# Reading an antibody interface with ferredoxin

The target is a bacterial ferredoxin, and the binder is an antibody Fv.

Target sequence: MAAKATILPENVSGRFSVNSECIDCDLCRQEAPANFTREKMKGYSYVSKQPANEAEQEQCEAALQTCPVDAIAKG

Starting design: VH: QVQLQQSGPELVRPGASVKMSCKASGYTISKYLLHWVKQRPGQALEWIGMIIADKGYATLNQKFRGKATLNVDKSSNTAYMQLSSLTSEDSAVYYCARLAGRYNYWGQGTTLTVSS VL: DIQMTQSPASLSASVGETVTITCRASENISRSLTWYQQKQGKSPQLLVYNANKLAEGVPSRFSGSGSGTQFSLKINSLQPEDFGGYFCQHFRKGLLTFGGGTKLEVK

Structure prediction before any mutation:
């Protein structure tokens, strides 16, 4: 059995999160730049801010849909 | 400034294999998704697959499994695609591209002609 | 798999006219849609990303709109250099899909 994905520690609490399957492809950070940030040392994305309005919500949902490895979850 | 420089045109016989290259300047090719795209004359663009070599991730369109192989040489900052068991249907222009929102860069294309 | 249906496949228009090209996705893709222009013999060039964001250096007569499953590229006041090919593109969950393309020809 492959190791289970774990929620990355830098995620702020809320609806969206990034797990350890992230491959640092930059797509989510371009879709939702207000909400996803790169962890510089380890090279992955995390949610630095949960969406504050409908526009950011839509952008975060686009980031989830675009992720090539399904590393973004919506709770 | 970012550039993707592709290898020159290829003329090959059916049944052979070909390996074409895509050299990046202005960024590290292995850190980001790189796509490969086929375009037959007068036809739509067709996605072959993608690779992000630093993460050991590559995937192919199901149509190209067994046909295409994607690799990256980190030391030369160059991506490669090999096409095997060539037929006339493989005659096309092939592009490498980084396609990430505004970070959108295309190589100039490599023309492959498969001729008896 | 998501299908992208682009229409029309071919369009004739005169300089100065306004045209609209559409792309429909088989599923909700939010704003994850890109538009390209491709001149004959050249690689594609980015026009619009994220449905409505105009790329650097693209004239303001181009605009993109839409969200969900219906998207449009509008070209106001056509110029001679605007004739050529246009494609939409979507990328989702490791799959990249192009629309079938539109050939914009001078009438």

Antibody residues are marked HC (heavy chain) or LC (light chain) and numbered sequentially along each chain, not by an antibody scheme. Unmarked residues belong to the target. All structures and binding outcomes here are computational estimates, and none has been measured.

At the start, HC L33, I52, K55 and Y57 gather around the target loop from I23 to C25. HC Y57 also reaches V69, and HC Y103 rests on helical Q30. In CDR-L1, LC S30 meets A62 and LC R31 forms a salt bridge with E58. In CDR-L3, LC F91 lies against L27, T66 and P68, LC R92 against Q65, and LC K93 against D70.

Each candidate is made from the running best and compared with it.

## 1. HC Y57E and LC S32N

HC Y57 covers I23 and V69, while LC S32 grazes E31, A62 and T66. With both mutated, computed binding goes down, and no reliable pose emerges. Glutamate probably suits those hydrophobic neighbours poorly, but either mutation could be responsible.

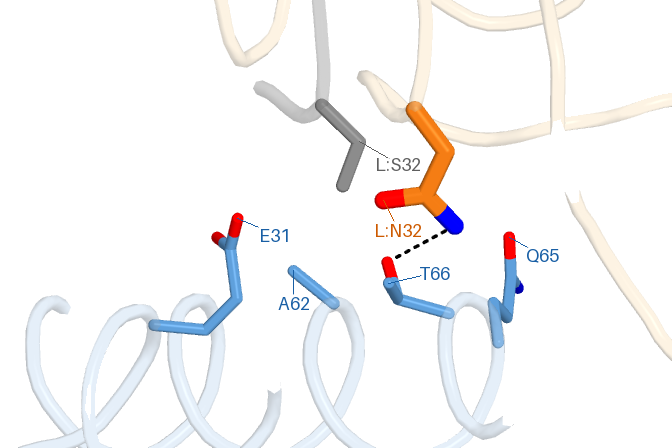
LC S32N near target E31, A62, Q65 and T66, with the old side chain gray, the new one orange and target residues blue. Dashes in these pictures mark polar contacts in a single prediction; some don't hold up in repeat predictions, and the text doesn't count them.

## 2. LC I29V

LC I29, in CDR-L1, only brushes Q65. Shortening it is predicted to be harmless. Valine makes no lasting contact, suggesting that the original touch matters little. Without a gain, the mutation is not kept.

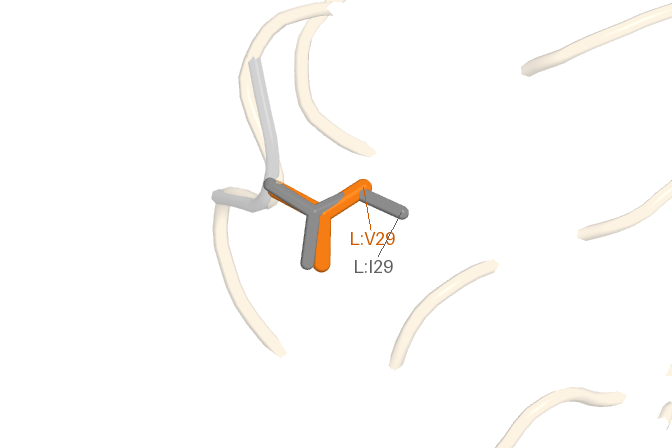
LC I29V, with the old binder laid onto the new pose and no target residue close enough to draw.

## 3. LC K93N

LC K93 sits against D70. Asparagine here is predicted to be harmful, and the pose becomes uncertain. A short, neutral side chain presumably cannot replace a long, positive one beside an aspartate.

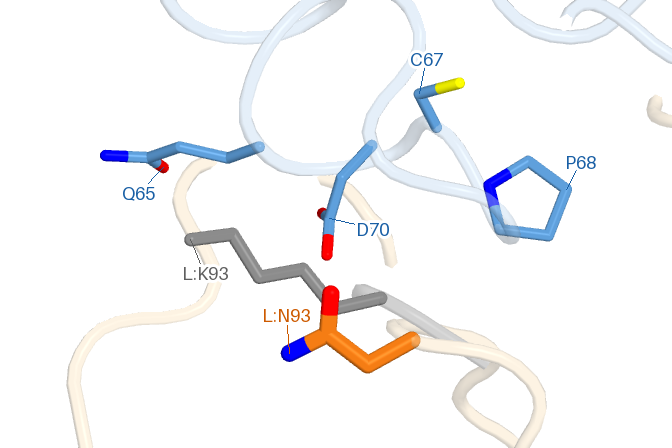
LC K93N with target Q65, C67, P68 and D70.

## 4. LC K93W

The same lysine beside D70 now becomes tryptophan. Computed binding goes down, with no dependable pose. Since small and large neutral replacements both lose, charge seems more important than bulk.

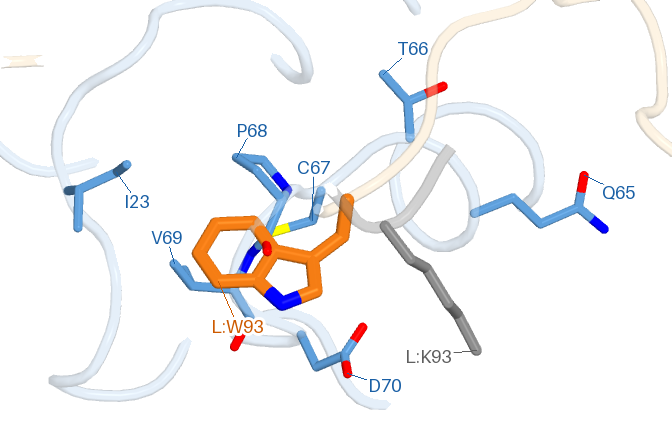
LC K93W laid onto the earlier design's pose, near target Q65 through D70 and I23.

## 5. HC K55L

HC K55, in CDR-H2, lies along I23 and D24. Leucine is predicted to be harmful and leaves the binding geometry unresolved. It could suit I23, but it gives up a positive charge that probably complements D24.

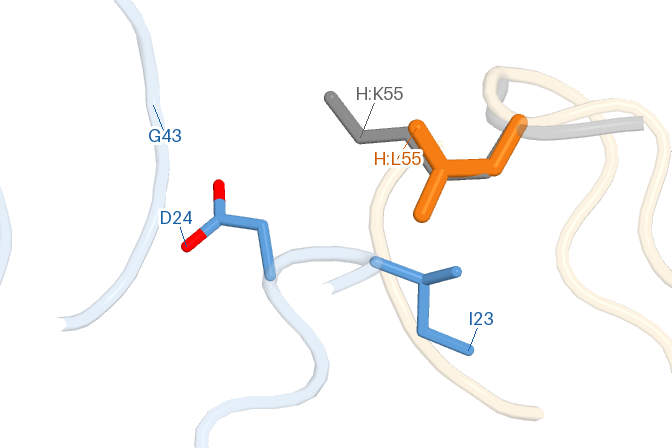
HC K55L laid onto the earlier design's pose, beside target I23, D24 and G43.

## 6. HC L33I

HC L33, in CDR-H1, presses against C25. With its isomer in place, computed binding goes down and the complex cannot be placed reliably. Isoleucine is similarly hydrophobic but branches nearer the backbone, so shape may be the issue.

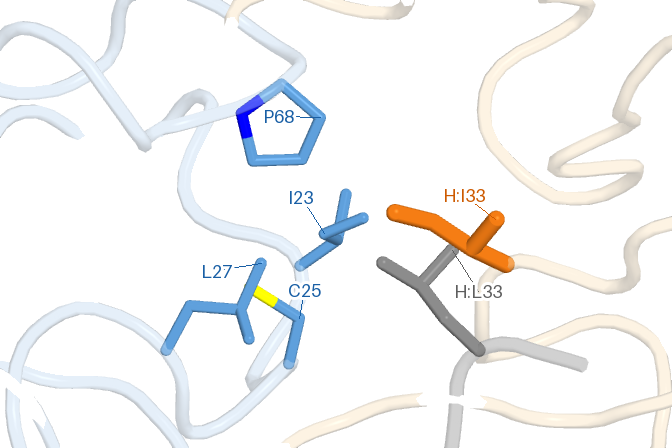
HC L33I among target I23, C25, L27 and P68.

## 7. HC I52L

HC I52, in CDR-H2, also contacts C25. Computed binding goes up with leucine, and this candidate becomes the running best. The side chain now meets I23 instead. Branching farther from the backbone plausibly lets it fit that hydrophobic partner.

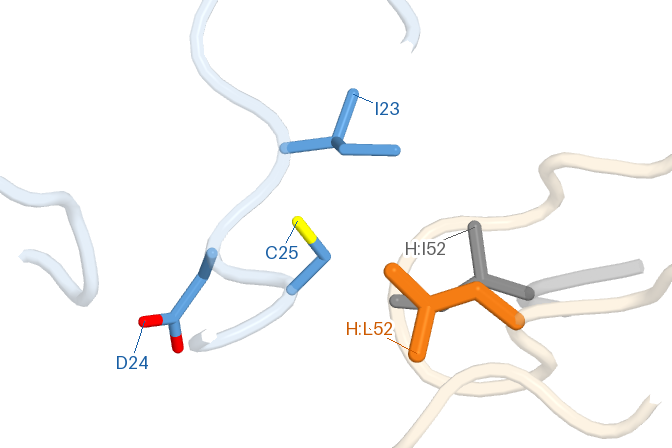
HC I52L beside target I23, D24 and C25.

## 8. LC S30Y

In the running best, LC S30 just skims Q65. Tyrosine is predicted to be helpful and is carried forward. It lies across E61, A62 and Q65, and LC N28 gains a backbone hydrogen bond to Q65. The ring likely covers helix surface that serine is too small to reach.

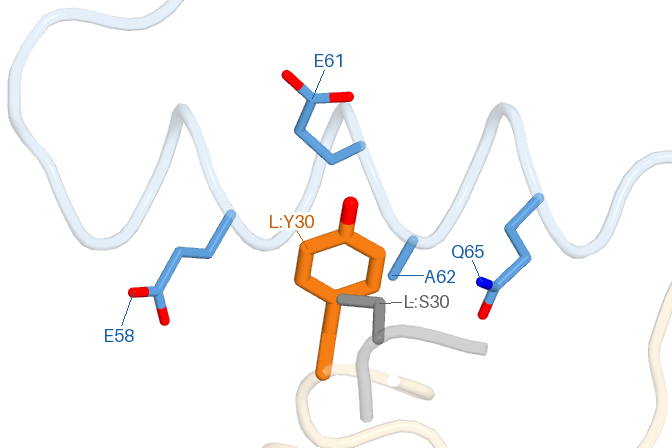
LC S30Y with target E58, E61, A62 and Q65.

## 9. LC K53F

LC K53, in CDR-L2, has no regular target partner. Computed binding holds steady with phenylalanine, so the running best stands. The ring finds no partner either, and an aromatic group probably offers little without a surface to cover.

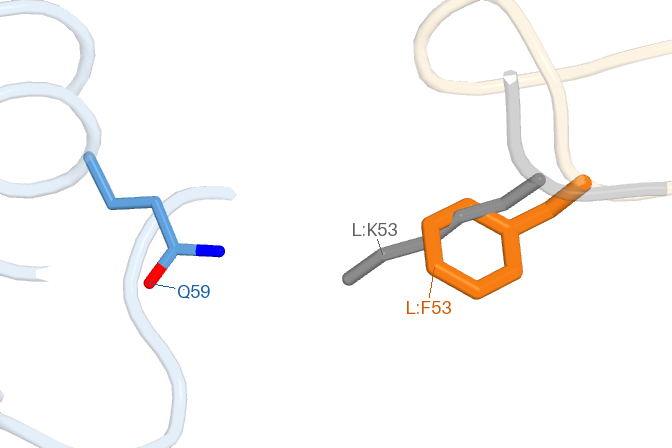
LC K53F with target Q59.

## 10. HC K55E

HC K55 now rests on I23 alone. Reversing its charge sends computed binding sharply down. Glutamate still touches I23, but across the interface LC K93 loses a salt bridge to D70. Repulsion from nearby D24 may disturb the fit. Together with the leucine result, this points to a preference for positive charge.

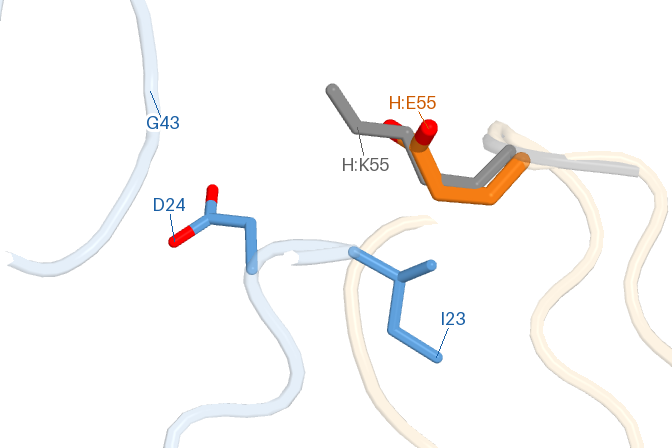
HC K55E beside target I23, D24 and G43.

## 11. LC I29Y

LC I29 still makes only a glancing contact with Q65. Enlarging it is predicted to be harmless but brings no gain, so isoleucine stays. Tyrosine grazes Q65 just as lightly. Like valine, it suggests that this side chain contributes little to the interface.

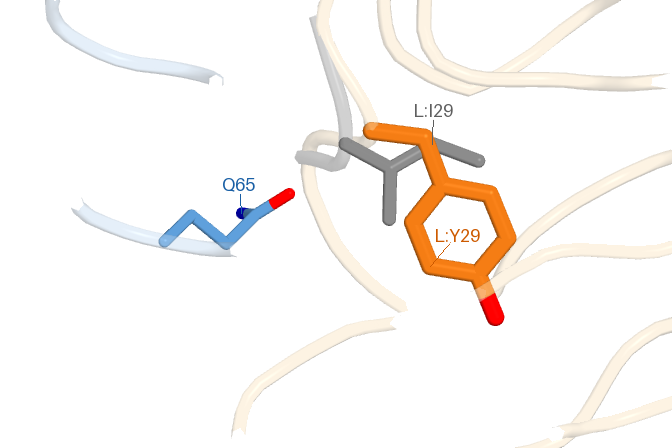
LC I29Y near target Q65.

## 12. HC R98F and HC G101D

Both positions are in CDR-H3, where HC R98 has no persistent target contact and HC G101 brushes Q30. The pair is predicted to be very harmful, and no trustworthy pose remains. Aspartate may clash with acidic E31, or losing the arginine or the flexible glycine may reshape the loop. These explanations cannot be separated.

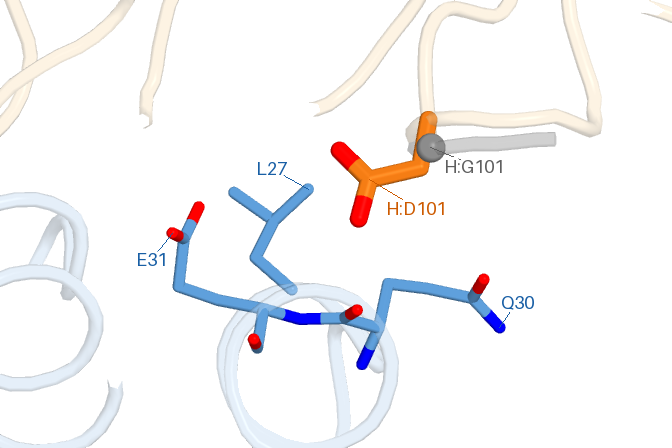
HC G101D near target L27, Q30 and E31.

## 13. HC G56D and LC F91N

HC G56, in CDR-H2, makes no steady contact, whereas LC F91 covers L27, T66 and P68. Computed binding goes up, and both mutations enter the running best. HC D56 stays clear of the target, LC N91 only grazes L27 and T66, and LC Y30 gains contact with E58. The light chain may settle differently, but the contacts do not clearly explain the gain, and neither mutation can be credited alone.

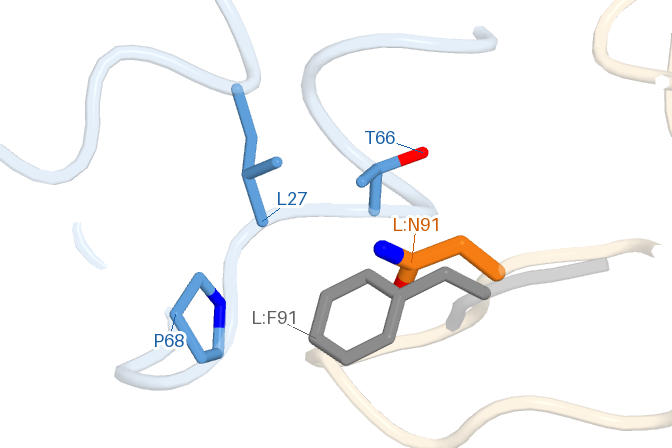
LC F91N with target L27, T66 and P68.

## 14. HC Y103H and LC N28Y

HC Y103, in CDR-H3, leans on Q30, and LC N28, in CDR-L1, hydrogen-bonds to Q65 through its backbone. Together the mutations leave computed binding about level and are not kept. Both contacts survive, although LC K93 loses a backbone hydrogen bond with Q65. Histidine's smaller ring apparently suffices against Q30.

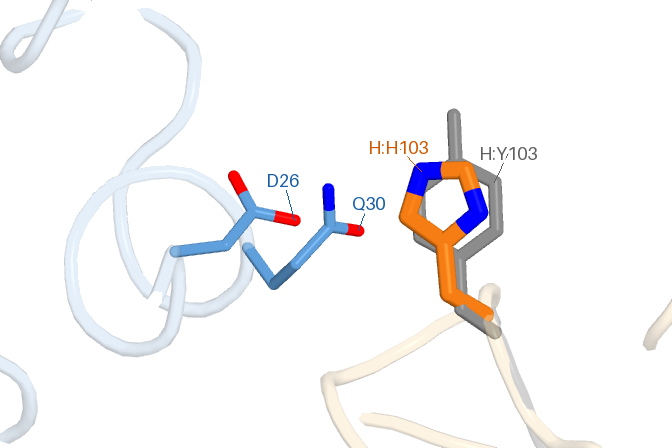
HC Y103H beside target D26 and Q30.

## 15. LC Y30W and LC S32K

LC Y30 spans E58, E61, A62 and Q65, while LC S32 now hydrogen-bonds to E31. With both enlarged, computed binding goes down steeply. LC W30 retains only E61 and A62. LC K32 contacts T66 and forms a salt bridge with E31, and LC K93 gains packing against D70, but LC N50 loses its hydrogen bond to the Q30 backbone. Crowding by either mutation may outweigh the new charge pair.

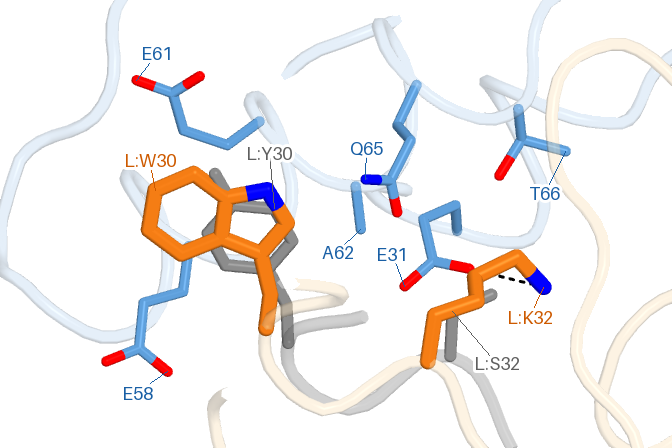
LC Y30W and LC S32K with target E31, E58, E61, A62, Q65 and T66.

## 16. HC A100S

HC A100, in CDR-H3, lightly touches D26, L27 and Q30. Adding a hydroxyl makes no real difference to computed binding, and alanine stays. Serine does hydrogen-bond to the side chain and backbone of D26. Those bonds may merely repay the cost of displacing water.

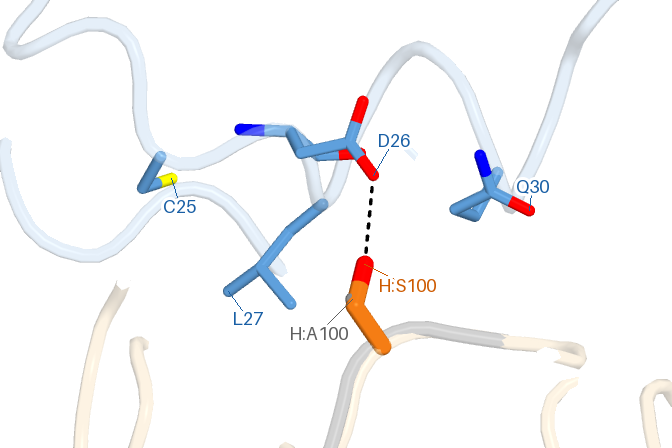
HC A100S among target C25, D26, L27 and Q30.

## 17. LC N28Y

LC N28, with its backbone bond to Q65, is now mutated alone. The change is predicted to be harmless, and the running best is unchanged. Tyrosine keeps the bond, as expected of an interaction that does not use the side chain.

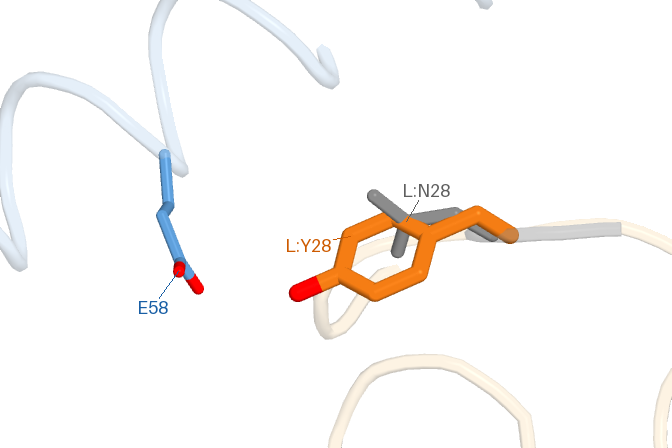
LC N28Y with target E58.

## 18. LC Y30N

LC Y30 stretches along the helix from E58 to Q65. On swapping it for asparagine, computed binding goes down. Asparagine touches A62 and hydrogen-bonds to Q65 but misses E58 and E61. Broad coverage appears to be worth more here than the added polar bond.

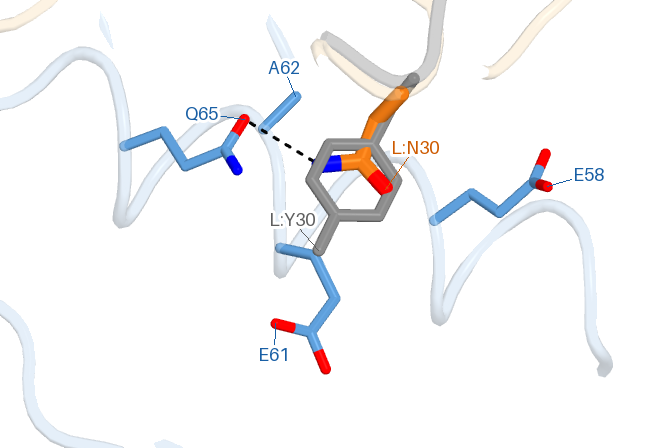
LC Y30N with target E58, E61, A62 and Q65.

## What this target wants from a binder

The overall best is candidate 13, which carries HC I52L, HC G56D, LC S30Y and LC F91N. Its interface is modelled with confidence, and its computed binding is far above that of the start.

Final design: VH: QVQLQQSGPELVRPGASVKMSCKASGYTISKYLLHWVKQRPGQALEWIGMILADKDYATLNQKFRGKATLNVDKSSNTAYMQLSSLTSEDSAVYYCARLAGRYNYWGQGTTLTVSS VL: DIQMTQSPASLSASVGETVTITCRASENIYRSLTWYQQKQGKSPQLLVYNANKLAEGVPSRFSGSGSGTQFSLKINSLQPEDFGGYFCQHNRKGLLTFGGGTKLEVK

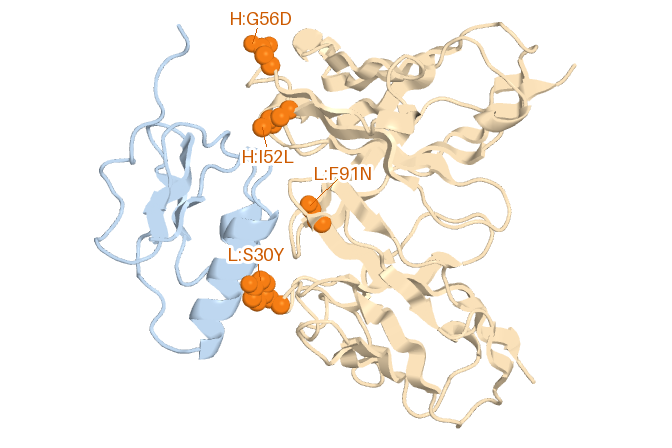
The final complex, with the target pale blue, the binder pale orange and side chains that differ from the start as orange spheres.

On the heavy chain, the predictions favor a hydrophobic cover for I23, C25, L27 and V69, supplied by HC L33, L52 and Y57. Leucine beats isoleucine at both HC 33 and HC 52. Against Q30, either tyrosine or histidine appears adequate at HC 103.

On the light chain, they favor tyrosine at LC 30 along the E58–Q65 helix, with LC R92 also resting on Q65. Hydrogen bonds complete the modelled fit: LC S32 to E31, LC N50 to Q30, and backbone bonds from LC N28, K93 and G94 to the Q65–T66 segment.

The acidic surface appears to want well-placed positive charges: HC K55 near D24, LC K93 at D70, and LC R31, never varied, at E58. The side chains tried at LC 28, 29 and 53 make little predicted difference.

The predictions argue against replacing the lysines at HC 55 and LC 93, especially with an acid at HC 55, and against shrinking LC Y30. They also disfavor enlarging LC 30 and 32 together, combining HC R98F with HC G101D, and combining HC Y57E with LC S32N. An extra hydrogen bond or salt bridge seems to offer little if the surrounding fit suffers.